# Designing a minibinder for a Knr4/Smi1-like domain

The surface that this binder covers belongs to a bacterial Knr4/Smi1-like domain-containing protein. It runs across several strands and their neighboring loops onto a helical stretch, mixing hydrophobic side chains with polar and charged ones. The binder, a 94-residue minibinder, meets it with its second and third helices.

Target sequence: MQSIEIIAKLLNGIWVSPIFEKIIFMKIDVNEYPELKSKIPDNMILIQEIFPKDELEHIFSNFKPYLEGRNICPFLGTLGEAVICIGFDQKNKGKIFYFDLDFGCFQLGNDNLTEFLSKLIE

Starting binder sequence: SIKFKEALKDQKSFQKRLADLKKKVDKAVNEGVSLEEAKEILKEILEGLQGIKRKHQKLLLGPEGNKLSPIVTSLRKIAQVLIFKILPVIRAQQ

Structure prediction before any mutation:
Amino acid sequence: MQSIEIIAKLLNGIWVSPIFEKIIFMKIDVNEYPELKSKIPDNMILIQEIFPKDELEHIFSNFKPYLEGRNICPFLGTLGEAVICIGFDQKNKGKIFYFDLDFGCFQLGNDNLTEFLSKLIE
Amino acid sequence: SIKFKEALKDQKSFQKRLADLKKKVDKAVNEGVSLEEAKEILKEILEGLQGIKRKHQKLLLGPEGNKLSPIVTSLRKIAQVLIFKILPVIRAQQ
């Protein structure tokens, strides 16, 4: 699928970099993202896993009915039910999103993958 | 369906593990544990959480997922106690 090829290219840095194991259990500081702070109860979101490249299409297909029209793909699992996604359409390409079935979907500022990763806390 | 029955069987197995993990976390809170013991308890919680979430991802997202989400929520809560409350205290003492 061509969308998966675009997504894999956008995410290549996370799977081939030595930071792969280092970001697991790092935290998203909700205070960095006003769009998120007012919408969820958590102050910190723990990253539990980086979705493997070879499972990405399967994971995407499971989430797709709930991401209808957003053109985002999950790439990080959190400790809770939320996932962190990356945009792959012309309008949102490379942008980072929070998605939770109960709380909704929110763009994390204007961050690209590099900026998002640089803001993670140990 | 057959997939839902498999998920319920896994849920019952994780309910037993959840009770054991809660006892370990309660021990860590009340009696203290070494850093290595706390890390092993956390590893067990996180492996269990990852396993059920990945194996049953589609069901958790669907309309029957609320029967599985209490286990996920309980595992998450005890992991949060270890991560944000217990480990920082143990590291500060050592």

All structures here are predicted, and every verdict on binding is computed from them rather than measured. Each round mutates the parent, meaning the best design so far, and mutations are always in the binder.

## Helix 2 across the target's strands and helical stretch

Round 1. What happens when helix 2 takes two mutations together, Leu46 to Phe and Lys53 to Leu?

Result: Predicted binding is weaker. In the parent, binder Leu46 rests on target Phe25 and hydrogen bonds through its backbone to target Gln48. Lys53 bonds to the target's Gln48 and the backbone of its Thr78, Leu79 and Gly80, which a leucine side chain cannot do. The variant cannot be placed reliably, however, so its contacts are unknown, and neither mutation can be blamed alone.

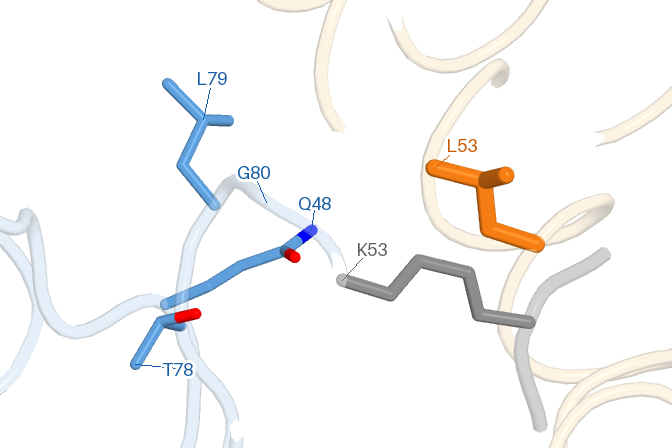
Lys53 to Leu, with the variant laid onto the parent's pose, the old side chain in gray, the new in orange, and target Gln48, Thr78, Leu79 and Gly80 in blue. In every panel, a dashed line is a polar contact in that particular model; only those that persist from model to model count as bonds in the text.

Round 2. One turn along helix 2, how does Gln57 to Val fare?

Result: The calculation disfavors it. Gln57 hydrogen bonds to target Asn62 and lies against both that residue and target Phe63. Valine is shorter and has no amide, so it probably cannot do the same job, though the variant's position is too uncertain to confirm this.

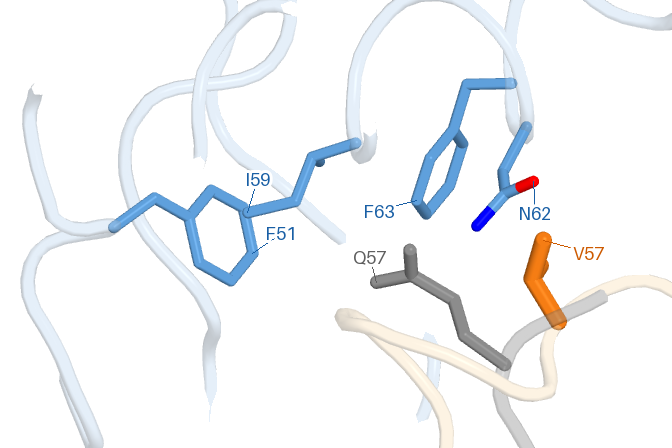
Gln57 to Val, with target Phe51, Ile59, Asn62 and Phe63.

## The strand surface and the neighboring loops

Round 3. On helix 3, what does Phe84 to Leu do?

Result: Predicted binding is much stronger, and Leu84 is carried forward. Phe84 leans on target Lys27, whereas the leucine has no consistent partner in this model, and binder Leu46 also loses its packing against target Phe25. The contacts do not explain the gain.

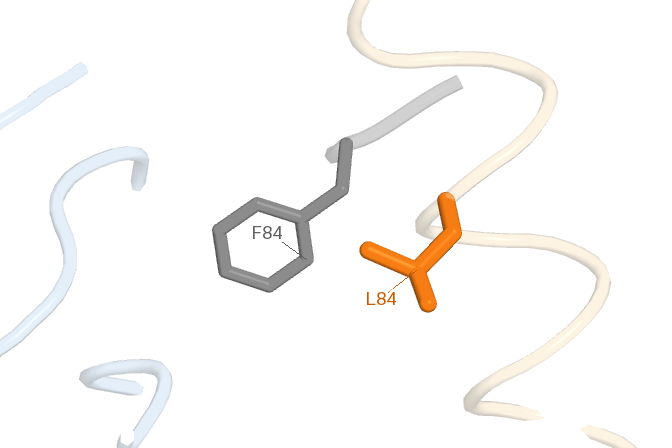
Phe84 to Leu, with the old binder laid onto the new pose and no target residue near enough to draw.

Round 4. Back on helix 2, what follows from mutating binder Leu46 to Asn?

Result: Predicted affinity increases, and Asn46 joins the parent. The leucine only grazes target Ile24 and Gln48. Asparagine sits against target Phe25 and hydrogen bonds to both the backbone and side chain of target Gln48, suggesting that an amide suits this strand's available polar groups. Elsewhere, binder Ile83 gains contact with target Phe25, while binder Gln50 loses its hydrogen bond to target Glu49.

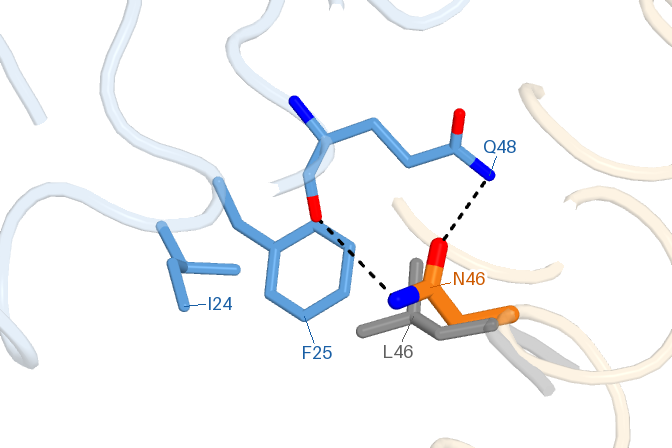
Leu46 to Asn, with target Ile24, Phe25 and Gln48.

Round 5. How does the interface respond to Ser69 to Arg on helix 3?

Result: The mutation is predicted to be advantageous and is kept. Serine scarcely reaches target Glu81, but the long, positive arginine forms a salt bridge with Asp102 in a target loop. Matching the charge of these acidic loops is a plausible benefit. Binder Gln80 also gains packing with target Leu46, while binder Gln50 and Leu61 ease away from target Glu49 and Leu101, respectively.

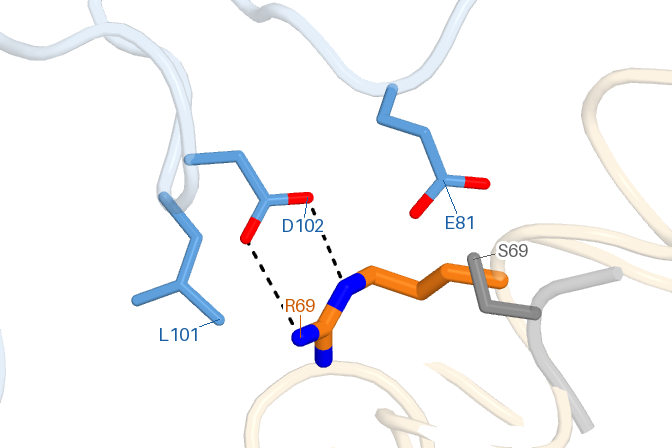
Ser69 to Arg, with target Glu81, Leu101 and Asp102.

## Around target Tyr66 and Gln48

Round 6. What is the effect of Leu61 to Phe on helix 2, combined with Leu84 to Met on helix 3?

Result: Predicted binding is much weaker. Leu61 nestles against target Asn62, Phe63 and Tyr66, with a hydrogen bond from its backbone to Tyr66. Phenylalanine touches both rings and target Leu101 but loses that bond and the Asn62 contact, and binder Gln57 stops bonding to Asn62. Met84 only brushes target Lys27 and Leu46, where Leu84 now packs against the latter. Either mutation could be responsible.

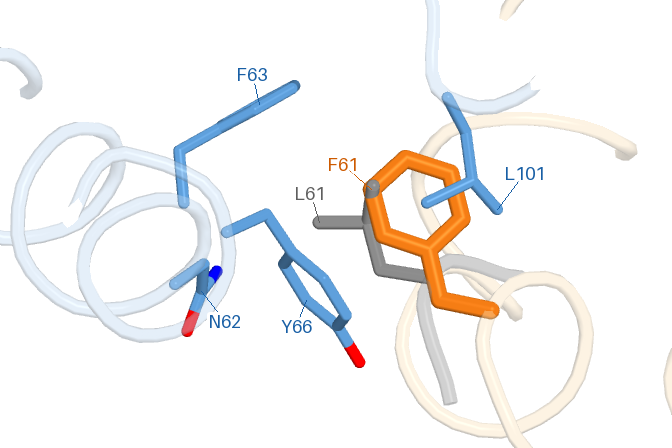
Leu61 to Phe, with target Asn62, Phe63, Tyr66 and Leu101.

Round 7. What about Leu61 to Pro, paired with Val72 to Leu on helix 3?

Result: Predicted affinity decreases sharply. Pro61 contacts target Tyr66 and Leu101 but gives up Asn62, Phe63 and the backbone hydrogen bond. Binder Arg54 and Gln57 also lose packing, perhaps because proline disturbs the end of helix 2. Leu72 makes fuller contact with target Glu81 than valine does, and binder Arg76 gains a salt bridge to target Asp42, but these do not compensate.

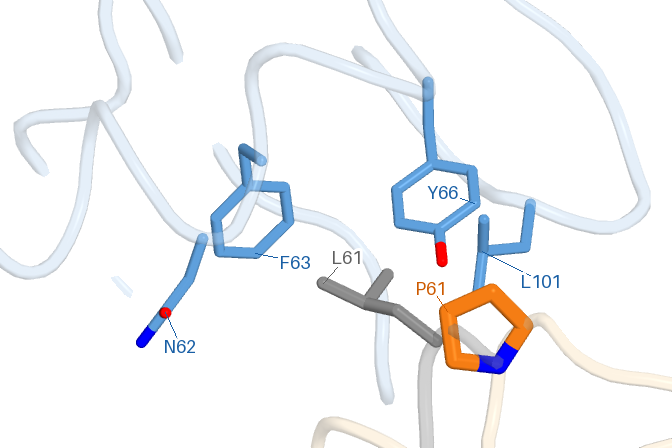
Leu61 to Pro, with target Asn62, Phe63, Tyr66 and Leu101.

Round 8. In the middle of helix 2, what does Gln50 to Lys bring?

Result: Predicted binding is essentially unchanged, so the parent stays. Gln50 skims target Gln48 and Glu49, and lysine settles against Glu49 without forming a salt bridge. Binder Lys58 gains contact with target Asn62, while binder Arg69 loses its bridge to target Asp102.

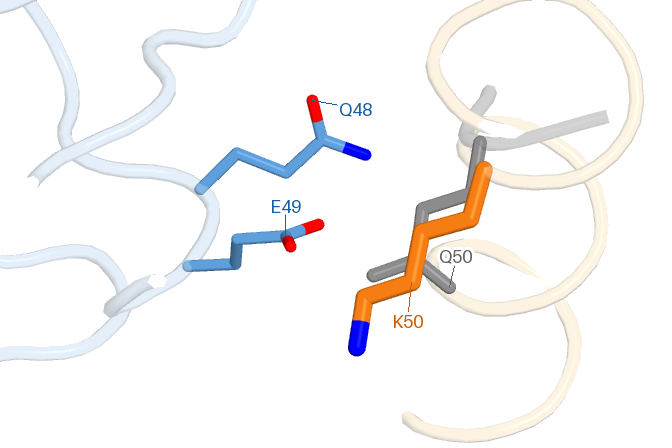
Gln50 to Lys, with target Gln48 and Glu49.

Round 9. How does Lys53 to Leu fare on its own?

Result: It is predicted to be damaging. Lysine's hydrogen bonds to target Gln48 and the target backbone from Thr78 to Gly80 disappear, leaving leucine with only glancing contact. Binder Gln50 gains a bond to target Glu49, but the Arg69 salt bridge is lost. A hydrophobic side chain seems a poor match for this cluster of hydrogen bond acceptors.

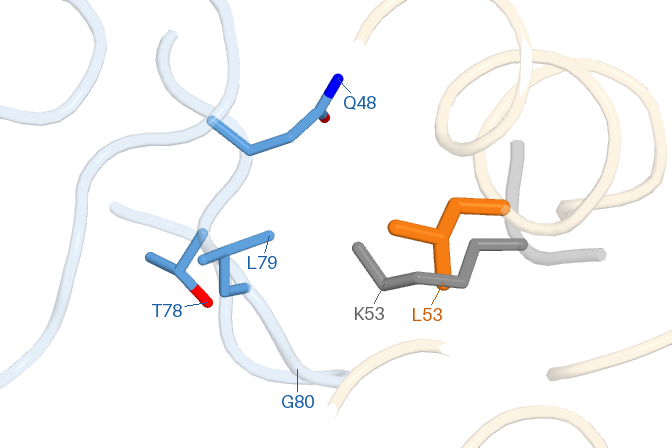
Lys53 to Leu, with target Gln48, Thr78, Leu79 and Gly80.

Round 10. What happens with Gln50 to His and Leu61 to Ala together on helix 2?

Result: The calculation strongly disfavors the pair. Histidine, like glutamine, hardly engages target Gln48 and Glu49. Ala61 keeps the backbone bond and contact with target Tyr66 but falls short of target Asn62 and Phe63. The binder also loses the Gln57 hydrogen bond and the Arg69 salt bridge. Reduced packing at position 61 is the likelier cause, though it is not isolated.

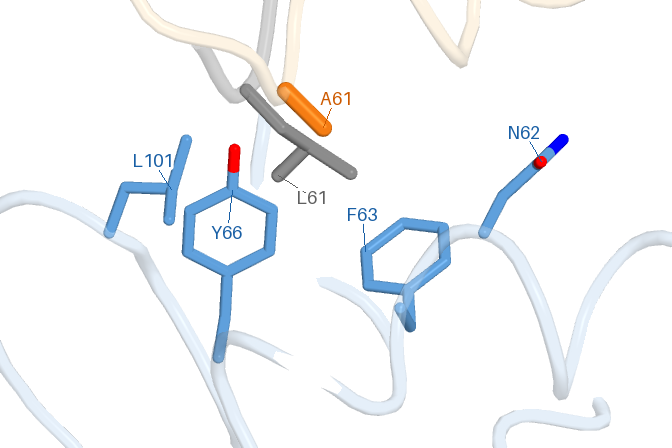
Leu61 to Ala, with target Asn62, Phe63, Tyr66 and Leu101.

## Around target Phe25 and Leu46

Round 11. Earlier in helix 2, what does Leu42 to Phe do?

Result: Predicted affinity falls steeply. Both side chains lie against target Phe25, so that contact does not explain the drop. Binder Gln80 and Ile83 lose their packing with target Leu46 and Leu79, respectively, which may mean that the bulkier ring changes how helix 3 sits.

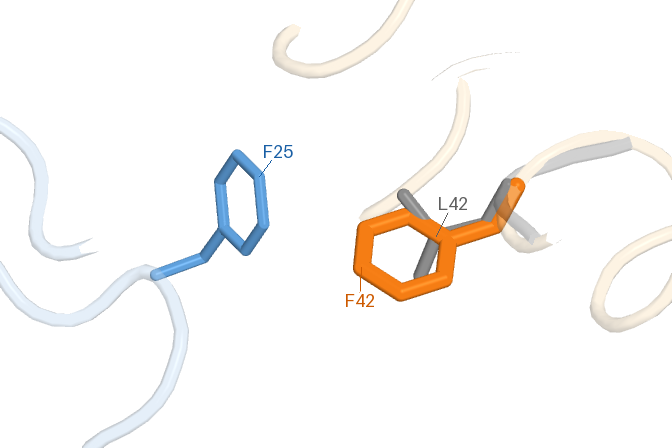
Leu42 to Phe, with target Phe25.

Round 12. On helix 3, how does Leu84 to Ser compare with the parent?

Result: Predicted binding is far weaker. Leu84 rests against target Leu46, whereas the small, polar serine finds no lasting partner, and binder Gln80 loses the same target leucine. Taken with round 3, this suggests that the site suits a medium-sized aliphatic side chain, with serine offering too little and phenylalanine perhaps too much bulk.

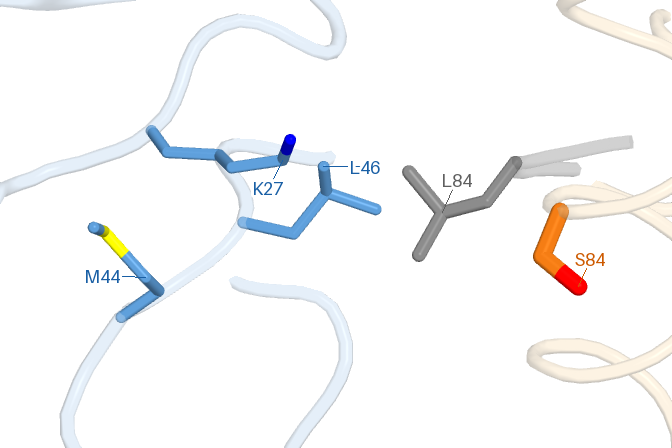
Leu84 to Ser, with target Lys27, Met44 and Leu46.

## The polar center

Round 13. What comes of combining Lys53 to Asn on helix 2 with Arg69 to Met on helix 3?

Result: The pair is predicted to be tolerated, with no gain, and is not kept. Asn53 loses lysine's hydrogen bonds and only grazes target Gln48. Met69 trades the salt bridge with target Asp102 for packing against target Glu81. New contacts from binder Asn46, Leu49 and Gln50 to target Gln48 and Glu49 may compensate. Lysine is evidently replaceable in this combination, so lost bonds alone may not explain round 9.

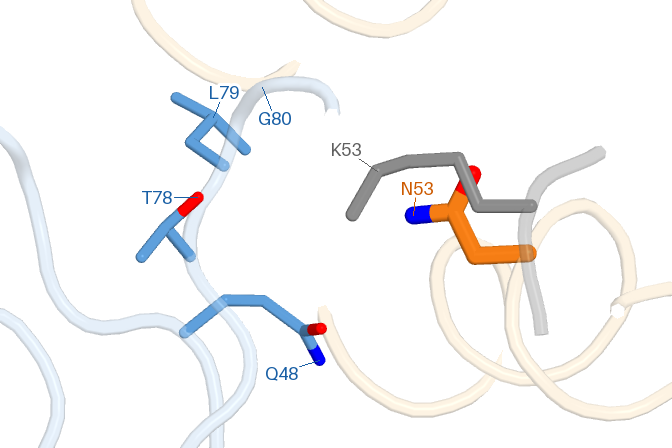
Lys53 to Asn, with target Gln48, Thr78, Leu79 and Gly80.

Round 14. What does Asn46 to Leu, a return to the starting residue, do in this parent?

Result: It is predicted to be severely damaging. Leucine keeps contact with target Phe25 but loses the packing and the hydrogen bonds, from both backbone and side chain, that Asn46 makes with target Gln48. A regained bond from binder Gln50 to target Glu49 does not make up for this. As in round 4, the amide appears to matter.

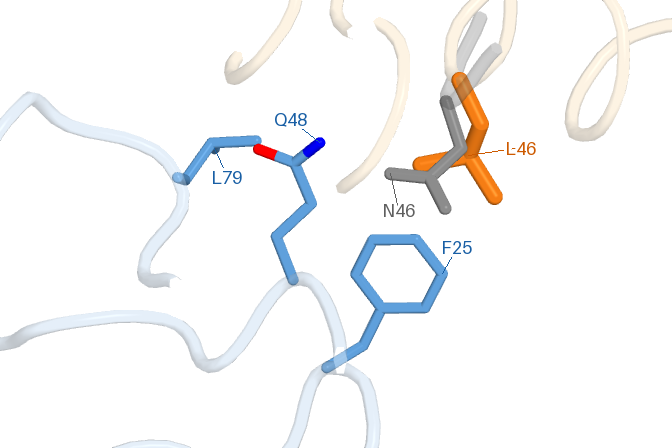
Asn46 to Leu, with target Phe25, Gln48 and Leu79.

Round 15. How do Gln50 to Arg and, in the loop after helix 2, Gly62 to Leu fare together?

Result: Predicted affinity holds about level, and the parent is retained. Arg50 turns glutamine's faint contacts into packing with target Gln48 and Glu49 and a salt bridge to the latter, while binder Arg54 loses its packing there. Gly62 just brushes target Tyr66, and Leu62 makes no consistent contact. An added salt bridge need not bring a net gain.

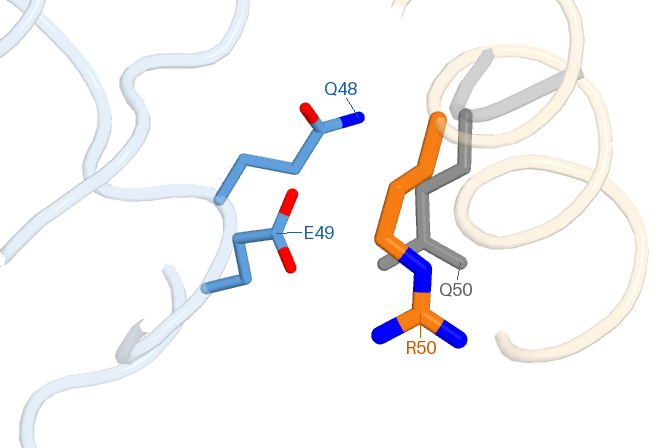
Gln50 to Arg, with target Gln48 and Glu49.

## Helix 3 and the edges of the site

Round 16. What is the effect of Arg76 to Gln on helix 3?

Result: The calculation is indifferent, so the parent stands. Arg76 lies over target Leu79 and Gly80, and glutamine keeps only Gly80. Helix 2 gains contacts with target Gln48 and Glu49 while the binder's Arg69 salt bridge lapses, so gains and losses may cancel.

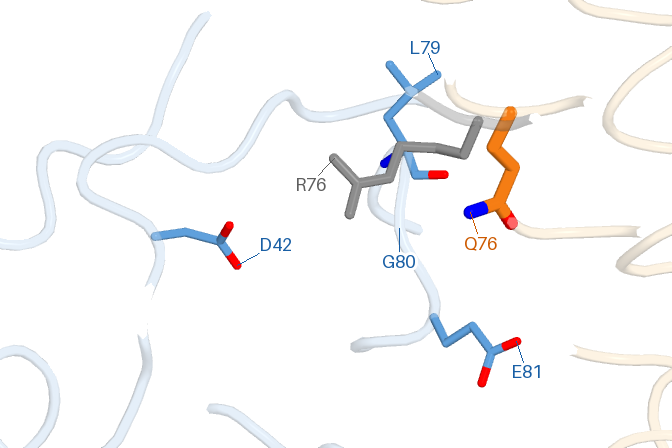
Arg76 to Gln, with target Asp42, Leu79, Gly80 and Glu81.

Round 17. Near the end of helix 3, what does Arg91 to Lys do?

Result: Predicted binding stays about the same, and the mutation is not adopted. Both side chains are positive and only just reach target Glu122, consistent with a conservative swap at the rim.

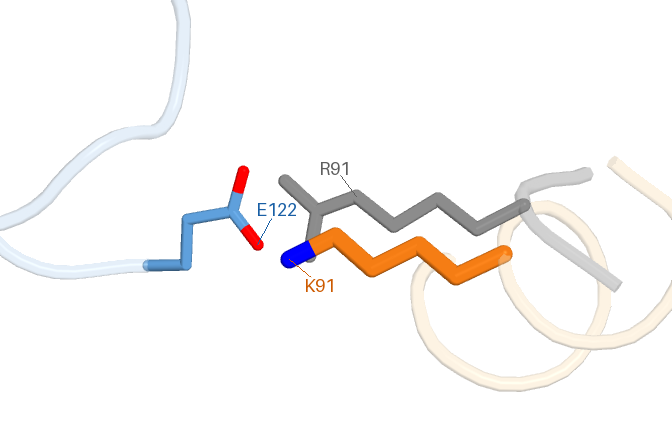
Arg91 to Lys, with target Glu122.

Round 18. What happens when helix 3 takes both Thr73 to Arg and Arg76 to Ala?

Result: Predicted binding is stronger, and both mutations are carried forward. Thr73 hardly reaches target Glu81, whereas Arg73 forms a salt bridge with target Asp102 and lies against target Phe103. Ala76 keeps only a trace of arginine's contact with target Leu79 and Gly80. Binder Gln50 now packs with target Gln48 and Glu49 and bonds to the latter, while binder Arg54 loses packing. The positive charge may be better placed at 73, but the credit belongs to the pair.

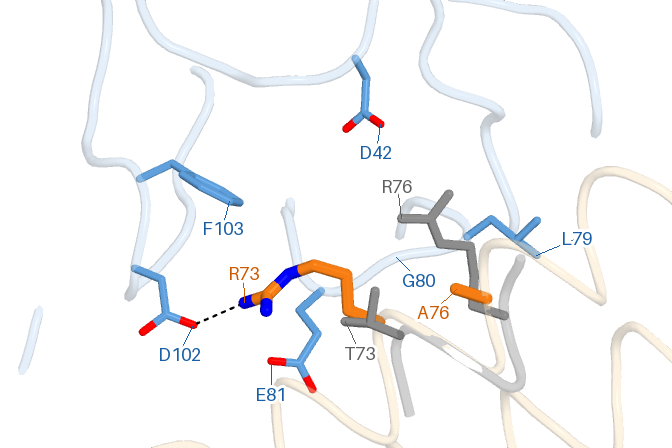
Arg76 to Ala and Thr73 to Arg, with target Asp42, Leu79, Gly80, Glu81, Asp102 and Phe103.

Round 19. In this parent, how does Leu61 to Pro fare alone?

Result: Predicted affinity decreases, so leucine stays. Proline touches target Pro65 and Tyr66 but loses target Asn62, Phe63 and the backbone hydrogen bond. A new salt bridge from binder Arg73 to target Glu81 does not rescue it. Every variant replacing Leu61 is disfavored, which suggests that leucine's shape fits this aromatic patch.

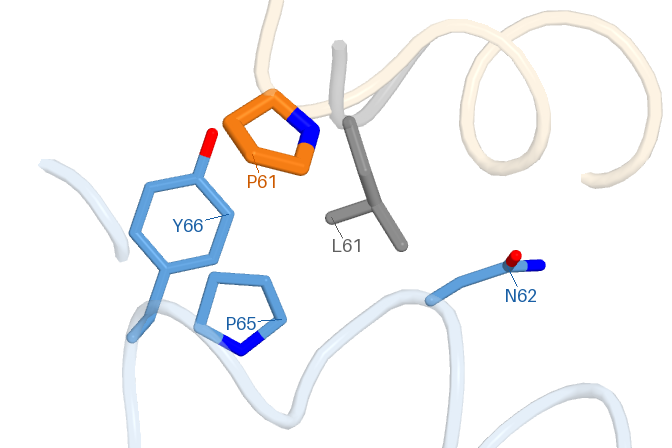
Leu61 to Pro, with the old binder laid onto the new pose beside target Asn62, Pro65 and Tyr66.

## The whole interface

The best design is the one from round 18, with predicted binding far stronger than that of the start. It carries Leu46 to Asn, Ser69 to Arg, Thr73 to Arg, Arg76 to Ala and Phe84 to Leu.

Final binder sequence: SIKFKEALKDQKSFQKRLADLKKKVDKAVNEGVSLEEAKEILKEINEGLQGIKRKHQKLLLGPEGNKLRPIVRSLAKIAQVLILKILPVIRAQQ

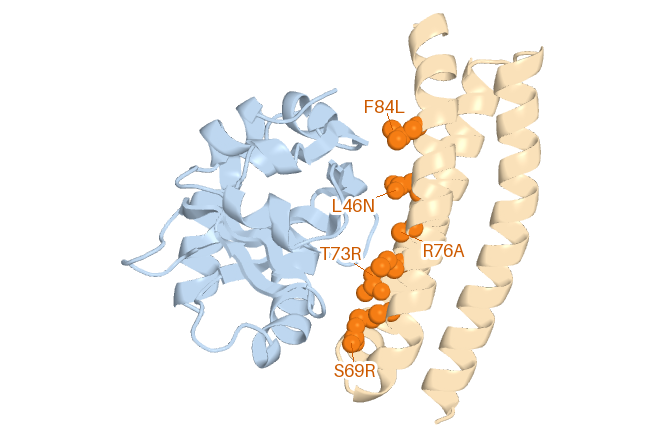
The final complex, with the target in pale blue, the binder in pale orange, and side chains that differ from the start as orange spheres.

The predictions favor a binder with a polar center flanked by well-fitted aliphatic side chains. Leucine is preferred at binder position 42 against target Phe25, at 84 beside target Leu46, and at 61 against target Phe63 and Tyr66. Between them, the predictions favor amides at 46 and 57, bonding to target Gln48 and Asn62. Lysine suits position 53, where it reaches the target backbone, although asparagine is tolerated alongside Met69.

On helix 3, the predictions favor arginines facing target Asp102, at 69 and, together with Ala76, at 73, though the Arg69 salt bridge can lapse without a net penalty. Binder positions 50, 76 and 91 appear more forgiving.

The changes to avoid, by these calculations, are phenylalanine at 42 or 84, serine at 84, aliphatic residues in place of the hydrogen bonding side chains at 46, 53 and 57, and proline at 61. Phenylalanine and alanine at 61 also look unfavorable, though each appears only alongside another mutation.